How does a small helical protein grip a surface made largely of loops? This site on a bacterial ribosomal protein N-acetylase, an acetyltransferase, mixes aromatic rings, charged side chains and exposed backbone. A binder has to cover the greasy parts while giving the polar groups something in return for the water they lose.

The target: MSWQRSPWPVTLRHGTLALRPLRRRDREAWEEQRTHNREWLTPWDATSPVPGAGPASFGQMVRWHGRQGRDGSAYTWGVVLDDDRPDRDRLVGLLSLGGIQYGSVLSGSIGYWIDRREAGRGLTPTAVAMATDWAFRSAGLHRVEVNIRPENAASLRVVAKLGLRDEGLRRAYLHVDGAWRDHRTFAVTAEEVPDGLLVRWLASRPRP

The starting design, a 78-residue minibinder: MAEELIREFAREVKKEMRKAGVDPSGALEEIRRLVRANPHDMDGLFDGLQAYLDRNGVKKVSRFQVNEFVAAVIAALQ

A model of the two together, with the target as the first chain:
């Protein structure tokens, strides 16, 4: 039996939207995104309860994501738009599939952010659906969840659009914006979407 | 065939041990022992294998590979 080492790295595509691993040459675009979206994202970004934890530089972060993906402990993609120039795709966000548990659990959690200038275009639900389908088809997971602060109306709208099942409130579940915060958990299992979450989302969204 | 799966996985582990400069002798017997100690316990077997790999500095056998082996070998023992 040939043991597949890892289903990652991988690039996922739908139209002009792609999920690809971050590259060191993305540093400048990453810095612009972080600066432009700081106030928009700070209330919802995971923070460490341990002072000084995390990568010291963008390059270290990219290497760290690479190790996680090769190990199968987490998968992180840049969210990019390919505006007919594949060598000049534009970074517009990040999506992570993390918190992966194997054995009898086979579950992961999706976290994401999208540039506020791209809001309202269906990019976020499309990206989440793409990663969810990949988690089921290629990463061997049974379940994907999204954990959302009750105050985060934009993210609650994303999971509503995708039709994810509400599984209730988890008290003090994640360290976000400097403290342990309550989160609502939404989930989907592979059996609930036998034809894929992306197909379901695309069929349900309004067309002009 | 659980034993064939054990031998195949052990070959992969030994290969990565040799690349890392670690003595691969004993890997087959330890993997065999872990499987036989956890014939119905996927989580116990996964954790035991990860601990073995970690203490031997084996970094190129992924959690994905360990999980595939655990799922396959437990199924074969039923």
């Amino acid at each position: 039996m040939s043991w597949q080492r890892s289903p990652w790295p991988v690039t996922l595509r739908h139209g002009t939207l792609a999920l690809r691993p971050l590259r060191r040459r993305d540093r400048e675009a990453w810095e612009e995104q972080r600066t432009h979206n700081r106030e928009w994202l700070t209330p919802w970004d995971a923070t460490s309860p341990v002072p000084g934890a995390g990568p010291a530089s963008f390059g270290q972060m990219v290497r760290w994501h690479g190790r996680q993906g090769r190990d199968g402990s987490a998968y992180t993609w840049g969210v990019v738009l390919d505006d007919d120039r594949p060598d000049r795709d534009r970074l517009v966000g990040l999506l992570s599939l993390g918190g992966i548990q194997y054995g009898s659990v086979l579950s992961g959690s999706i976290g994401y952010w999208i540039d506020r200038r791209e809001a309202g275009r269906g990019l976020t639900p499309t990206a989440v659906a793409m990663a969810t389908d990949w988690a089921f088809r290629s990463a061997g997971l049974h379940r994907v969840e999204v954990n959302i602060r009750p105050e985060n109306a934009a993210s609650l709208r994303v999971v509503a659009k995708l039709g994810l099942r509400d599984e209730g409130l988890r008290r003090a579940y994640l360290h976000v914006d400097g403290a342990w915060r309550d989160h609502r958990t939404f989930a989907v299992t592979a059996e609930e979407v036998p034809d894929g979450l992306l197909v379901r989302w695309l069929a349900s969204r309004p067309r002009p | 065939m659980a034993e064939e799966l054990i031998r195949e996985f052990a070959r992969e582990v030994k290969k990565e041990m040799r690349k890392a400069g670690v003595d691969p002798s004993g890997a087959l017997e330890e993997i065999r022992r872990l499987v036989r100690a956890n014939p119905h316990d996927m989580d116990g077997l996964f954790d035991g294998l990860q601990a073995y790999l970690d203490r031997n500095g084996v970094k190129k056998v992924s959690r994905f590979q360990v999980n595939e082996f655990v799922a396959a070998v437990i199924a074969a023992l039923q």

At the outset, the binder's helix 1 meets the target's N-terminus, helix 3 meets the target loop from Y102 to S104, and helix 4 touches both. Each variant is made from, and compared with, the best design so far, called the working design. All structures and outcomes here come from computer predictions of the interface, not from measurements.

## Tyrosine at position 5

Does the L5Y variant retain less affinity for the target than the starting design?

Result: Yes, it is predicted to retain less. In helix 1, the binder's L5 rests against target W3. With tyrosine there, the complex cannot be modelled reliably, so crowding by the larger ring is only a guess. Leucine stays.

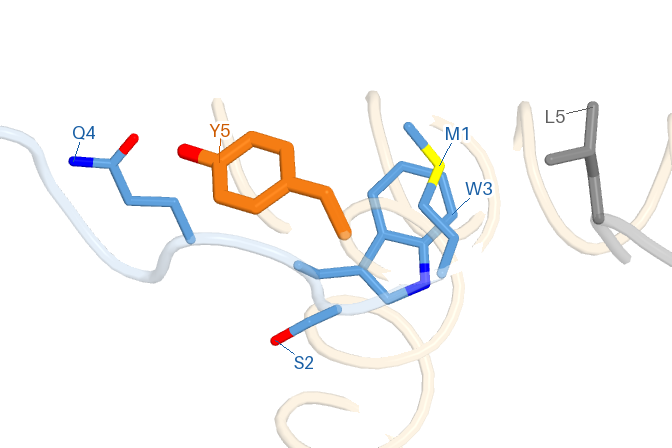
L5Y is laid onto the earlier design's pose near target M1 and W3, with the old side chain gray, the new one orange and target residues blue. Only one of the repeated predictions is pictured each time, with dashes for its possible hydrogen bonds; the text counts only contacts that most of the models share.

## Alanine at position 42

Does M42A confer improved recognition of the target?

Result: Yes, predicted recognition improves. The binder's M42, in helix 3, only grazes target G103, whereas alanine sits against it. Glycine has no side chain, so a small partner may let the helix settle against its backbone.

The gain comes even though binder R63 loses its salt bridge to target D71 and binder N67 loses its hydrogen bond to the G103 backbone. M42A joins the working design.

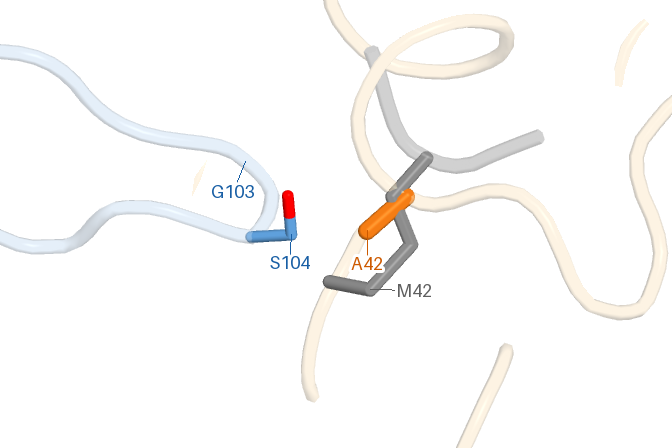
M42A is shown beside target G103 and S104.

## Histidine at position 62

Can I order S62H without worrying about losing binding?

Result: No, predicted binding drops sharply. The binder's S62, in the loop before helix 4, hydrogen-bonds to the backbone of target R5 and nestles against target R5 and D71. The histidine variant yields no trustworthy placement, but a ring plausibly cannot fit where serine does. Serine stays.

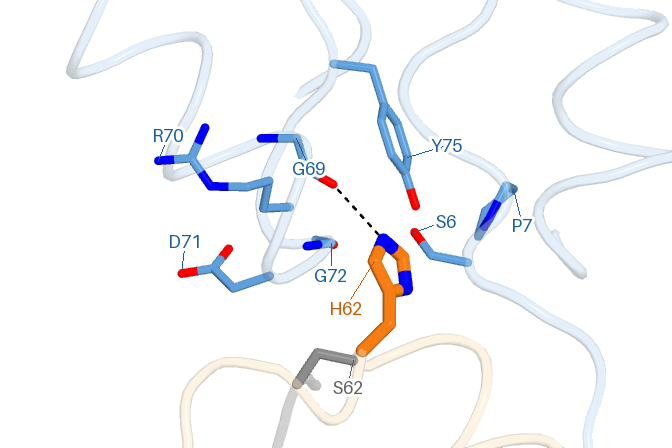
S62H is shown among target residues including P7, R70, D71 and Y75.

## Positions 43 and 71

Does the D43S/A71Q variant retain less affinity than the working design?

Result: No, it is predicted to hold more. In helix 3, binder S43 keeps the hydrogen bonds that aspartate makes to the backbone and side chain of target S104, with less packing and no charge. In helix 4, binder A71 has no consistent partner, while glutamine reaches out to hydrogen-bond with the backbone of target G103 and lean on target L106.

The added reach may help, as may having one less charge to strip of water, but this variant cannot separate the two. Both changes are carried forward.

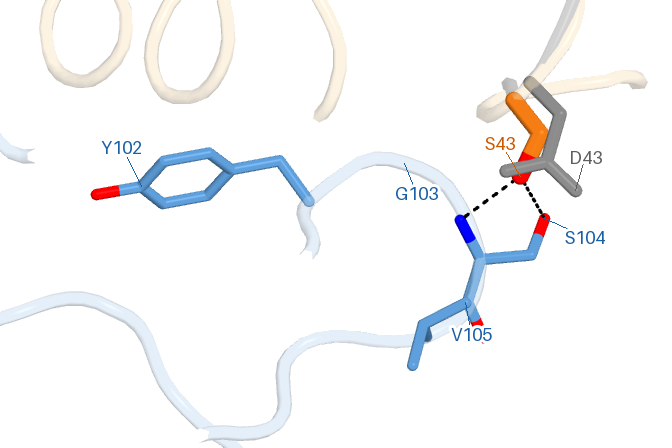
D43S is shown with target Y102, G103, S104 and V105.

## Glutamate at position 60

Does K60E improve recognition of the target?

Result: No, computed recognition is about the same. The binder's loop residue K60 sits near target R5, positive beside positive, and glutamate turns that pairing into a salt bridge. Water may screen these charges enough to make the swap unimportant. The working design keeps lysine.

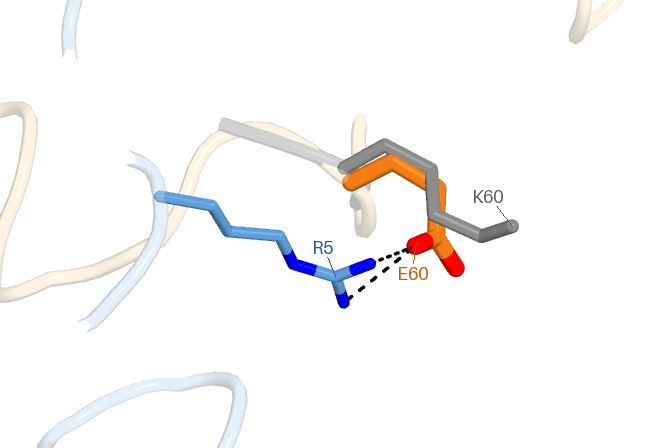
K60E is shown next to target R5.

## Valine at position 65

Can I order Q65V and expect to keep binding?

Result: No, binding is predicted to drop. In helix 4, binder Q65 hydrogen-bonds to the backbone of target W3 and lies along target Q4 and R5. Valine keeps only the R5 contact, and binder S62 no longer rests against that arginine. A short, branched side chain probably covers this stretch poorly, and it is less at home in a helix. Glutamine stays.

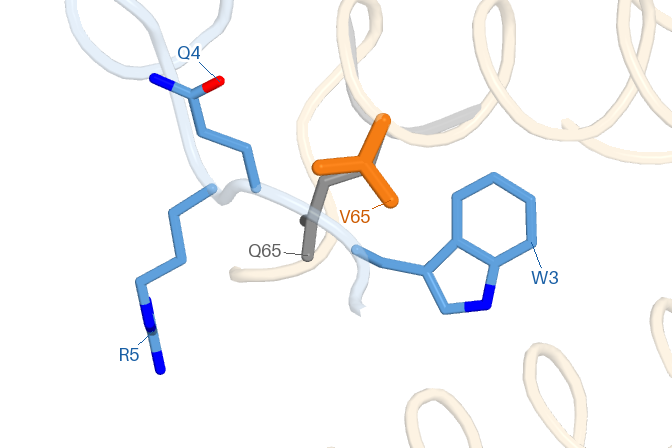
Q65V is shown with target W3, Q4 and R5.

## Leucine at position 64

Does the F64L variant hold less affinity than the working design?

Result: Yes, much less is predicted. The binder's F64, in helix 4, presses against target S6, P7 and A139, and its backbone hydrogen-bonds to that of target D71. Leucine keeps only P7 and A139.

Binder S43 and S62 also lose hydrogen bonds, and new contacts from binder R63 and E68 do not compensate. The broad ring seems to seat the surrounding interface, and it stays.

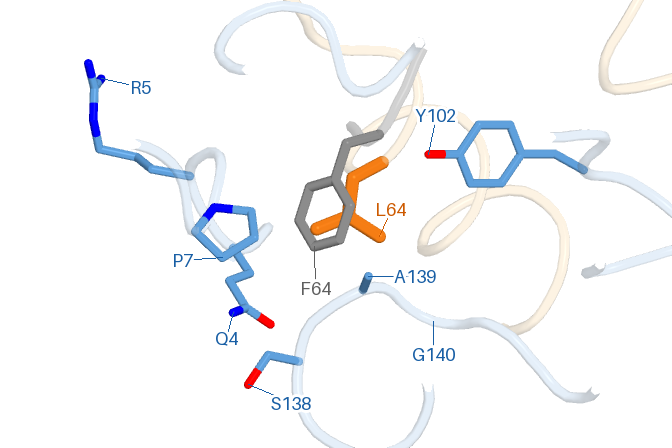
F64L is shown among target residues including Q4, P7 and A139.

## Serine at position 8

Does E8S confer better recognition of the target?

Result: Yes, modelled recognition improves. In helix 1, binder E8 simply lies against target M1. Serine hydrogen-bonds to both the M1 backbone and target W3, suggesting that its short hydroxyl-bearing side chain has just the reach these groups need. E8S enters the working design.

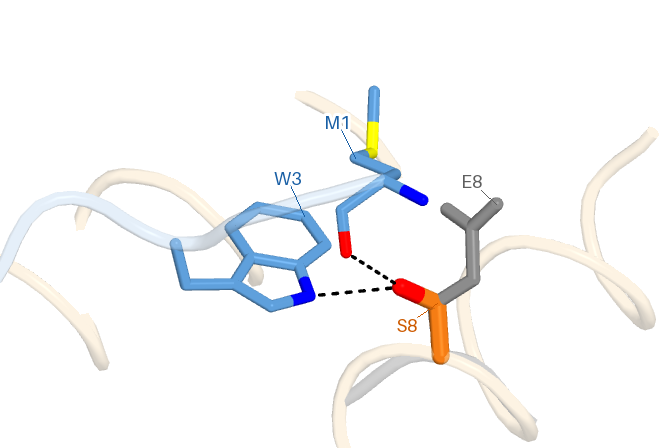
E8S is shown beside target M1 and W3.

## Alanine at position 8

Can I order S8A without risking binding?

Result: No, binding is expected to fall. Alanine is serine without the hydroxyl, and although it touches target W3, the hydrogen bonds to target M1 and W3 are gone. This suggests that the binder's S8 offers more than small size, and it is retained.

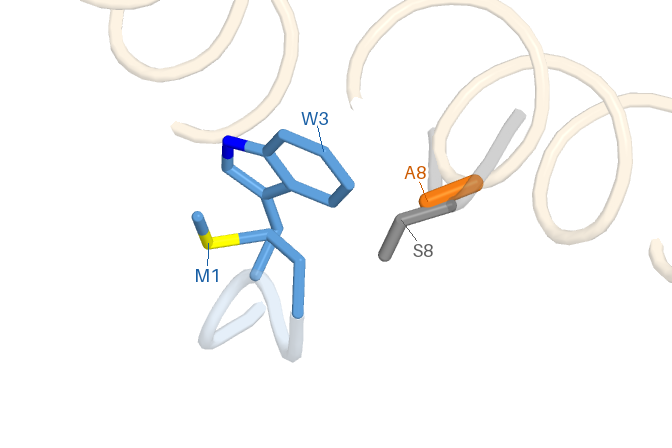
S8A is shown with target M1 and W3.

## Methionine at position 65

Does the Q65M variant retain less affinity than the working design?

Result: No, it is predicted to retain about the same. Methionine gives up glutamine's hydrogen bond to the target W3 backbone and its contact with target Q4, but still lies along W3 and R5, while binder F64 picks up Q4.

Valine loses the same hydrogen bond and fares worse, so a long, flexible side chain may matter more here than the bond does. With nothing gained, glutamine remains.

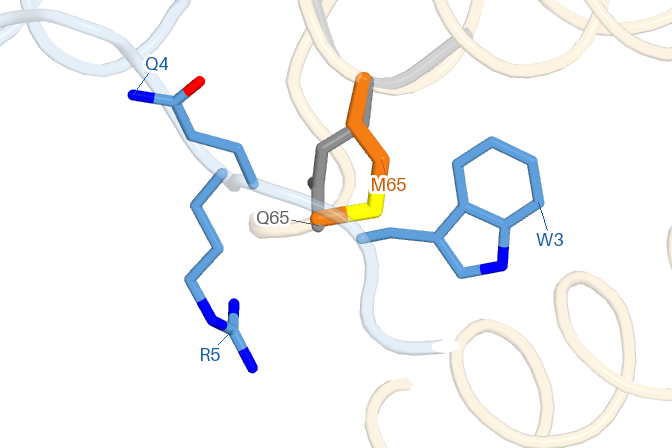
Q65M is shown alongside target W3, Q4 and R5.

## Leucine at position 8

Does S8L improve recognition of the target?

Result: No, predicted recognition worsens. Leucine forfeits the hydrogen bonds from binder S8 to target M1 and W3, and it only brushes the tryptophan. As with alanine, a nonpolar group appears to be a poor substitute for the hydroxyl. Serine stays.

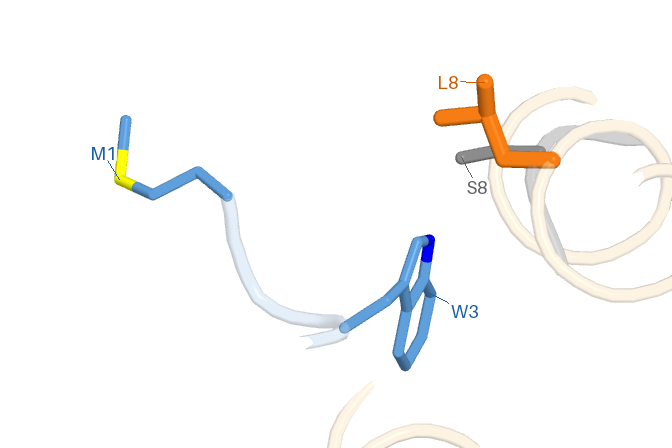
S8L is shown near target M1 and W3.

## Proline at position 46

Can I order F46P without worrying about binding?

Result: No, a large loss is predicted. The binder's F46, in helix 3, rests against target Y102, and the proline variant has no dependable bound structure to inspect. Proline removes the aromatic ring and lacks the backbone NH that a helix relies on, so either could be responsible. F46 is kept.

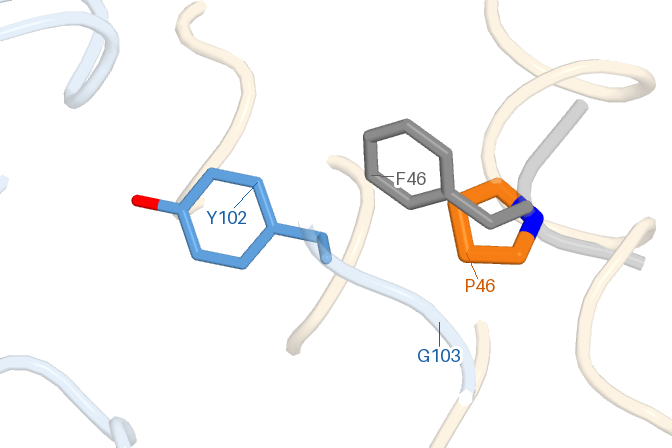
F46P is laid onto the earlier design's pose beside target Y102 and G103.

## Positions 62 and 65

Does the S62Y/Q65Y variant hold less affinity than the working design?

Result: Yes, its computed affinity is far lower. Binder Y62 touches target R70 and D71 but lacks serine's hydrogen bond to the target R5 backbone. Binder Y65 touches target W3 and R5 but lacks glutamine's bond to the W3 backbone.

Farther off, binder L5, S8 and S43 all lose contacts, as though the added bulk shifts the whole binder. The earlier S62H result casts suspicion on position 62, but neither tyrosine is tested alone. Neither is kept.

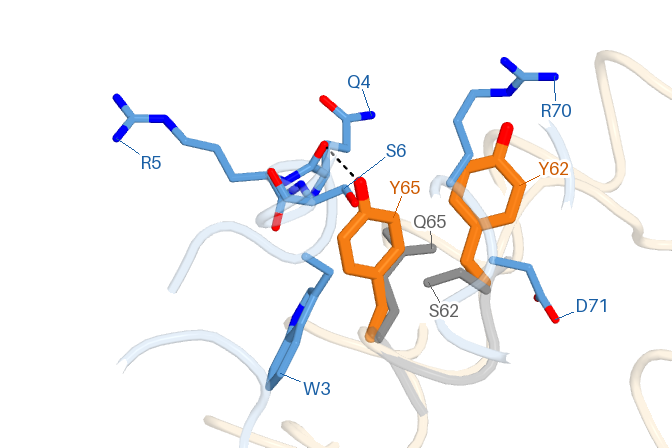
S62Y/Q65Y is shown with target residues including W3, R5, R70 and D71.

## Lysine at position 9

Does F9K confer improved recognition of the target?

Result: No, modelled recognition is far worse. In helix 1, binder F9 lies against target W3, and lysine does too. However, binder L5 loses W3, while binder S8 and S43 lose hydrogen bonds to target M1 and S104, respectively. A flexible, charged chain probably cannot support the nonpolar cluster around the tryptophan as a ring does. F9 stays.

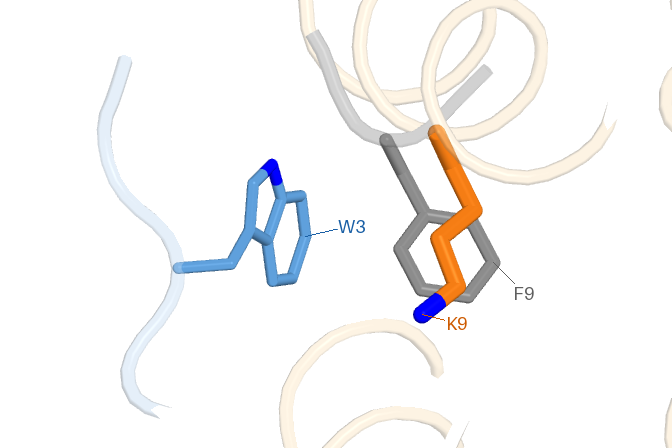
F9K is shown against target W3.

## Positions 67 and 69

Can I order N67E/F69V and count on keeping binding?

Result: No, predicted binding falls steeply. In helix 4, binder E67 keeps asparagine's contact with target Y102 and adds target L106 and a hydrogen bond to the target G103 backbone. Binder V69, like the phenylalanine before it, touches target W3. Elsewhere, binder S43 loses a hydrogen bond and binder S62 loses some packing.

Burying a charge or shrinking the side chain beside W3 could be costly, but the contacts do not say which matters. Both changes are dropped.

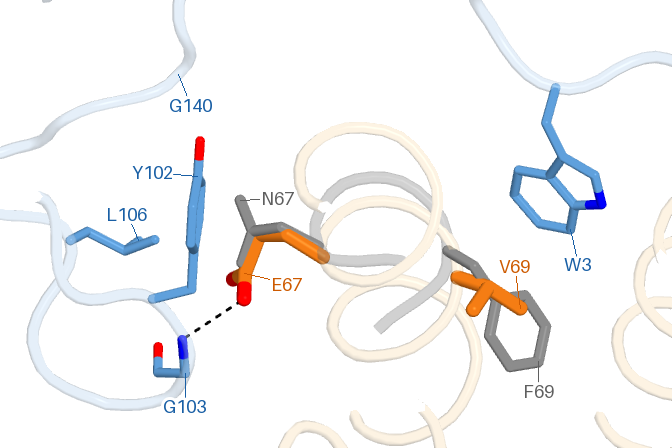
N67E/F69V is shown with target W3, Y102, G103, L106 and G140.

## Leucine at position 9

Does the F9L variant retain less affinity than the working design?

Result: Yes, it is predicted to retain less. Leucine hardly reaches target W3, which phenylalanine rests against, and binder S43 loses a hydrogen bond to target S104. The loss is milder than with lysine, suggesting that nonpolar character helps but the ring's size and shape count too. Phenylalanine remains.

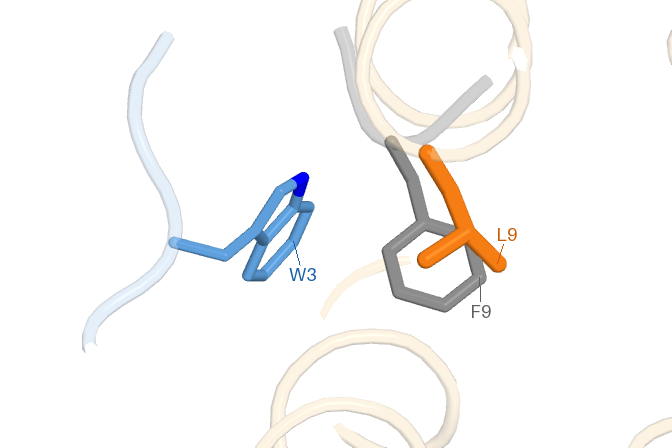
F9L is shown beside target W3.

## Positions 42 and 71

Does A42H/Q71F improve recognition of the target?

Result: No, predicted recognition worsens greatly. In the working design, binder A42 sits against target G103, while binder Q71 hydrogen-bonds to that glycine's backbone and touches target L106. The variant cannot be placed with any certainty. Histidine may crowd the loop, and phenylalanine cannot supply glutamine's hydrogen bond, but their effects cannot be separated. Neither change is kept.

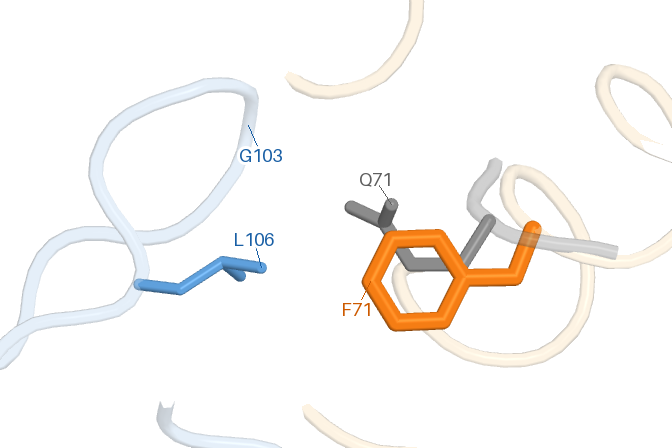
Q71F is shown near target G103 and L106.

## What this target wants

The best design overall carries E8S/M42A/D43S/A71Q. It ranks far above the start in predicted binding, and its interface is modelled with confidence.

Its sequence: MAEELIRSFAREVKKEMRKAGVDPSGALEEIRRLVRANPHDASGLFDGLQAYLDRNGVKKVSRFQVNEFVQAVIAALQ

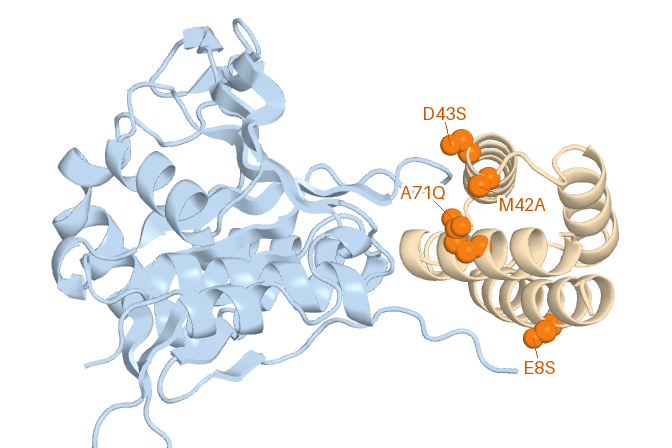
The whole final complex shows the target in pale blue and the binder in pale orange, with side chains that differ from the start as orange spheres.

The predictions favor a largely nonpolar cradle for target W3, including binder L5, F9 and F69, along with F64 against target P7 and A139 and F46 against target Y102. At binder positions 9 and 64, phenylalanine does better than leucine.

Around these, they favor side chains sized to meet the target's backbone: serine at binder positions 8 and 62, alanine at 42, and a long, flexible glutamine or methionine at 65. Binder S43 and Q71 are favored as a pair, both hydrogen-bonding to the target's G103–S104 loop.

They give no reward for a salt bridge from binder position 60. They count against tyrosine at 5, nonpolar replacements at 8, lysine at 9, proline at 46, valine at 65 and rings at 62. The paired changes N67E/F69V and A42H/Q71F are also best avoided.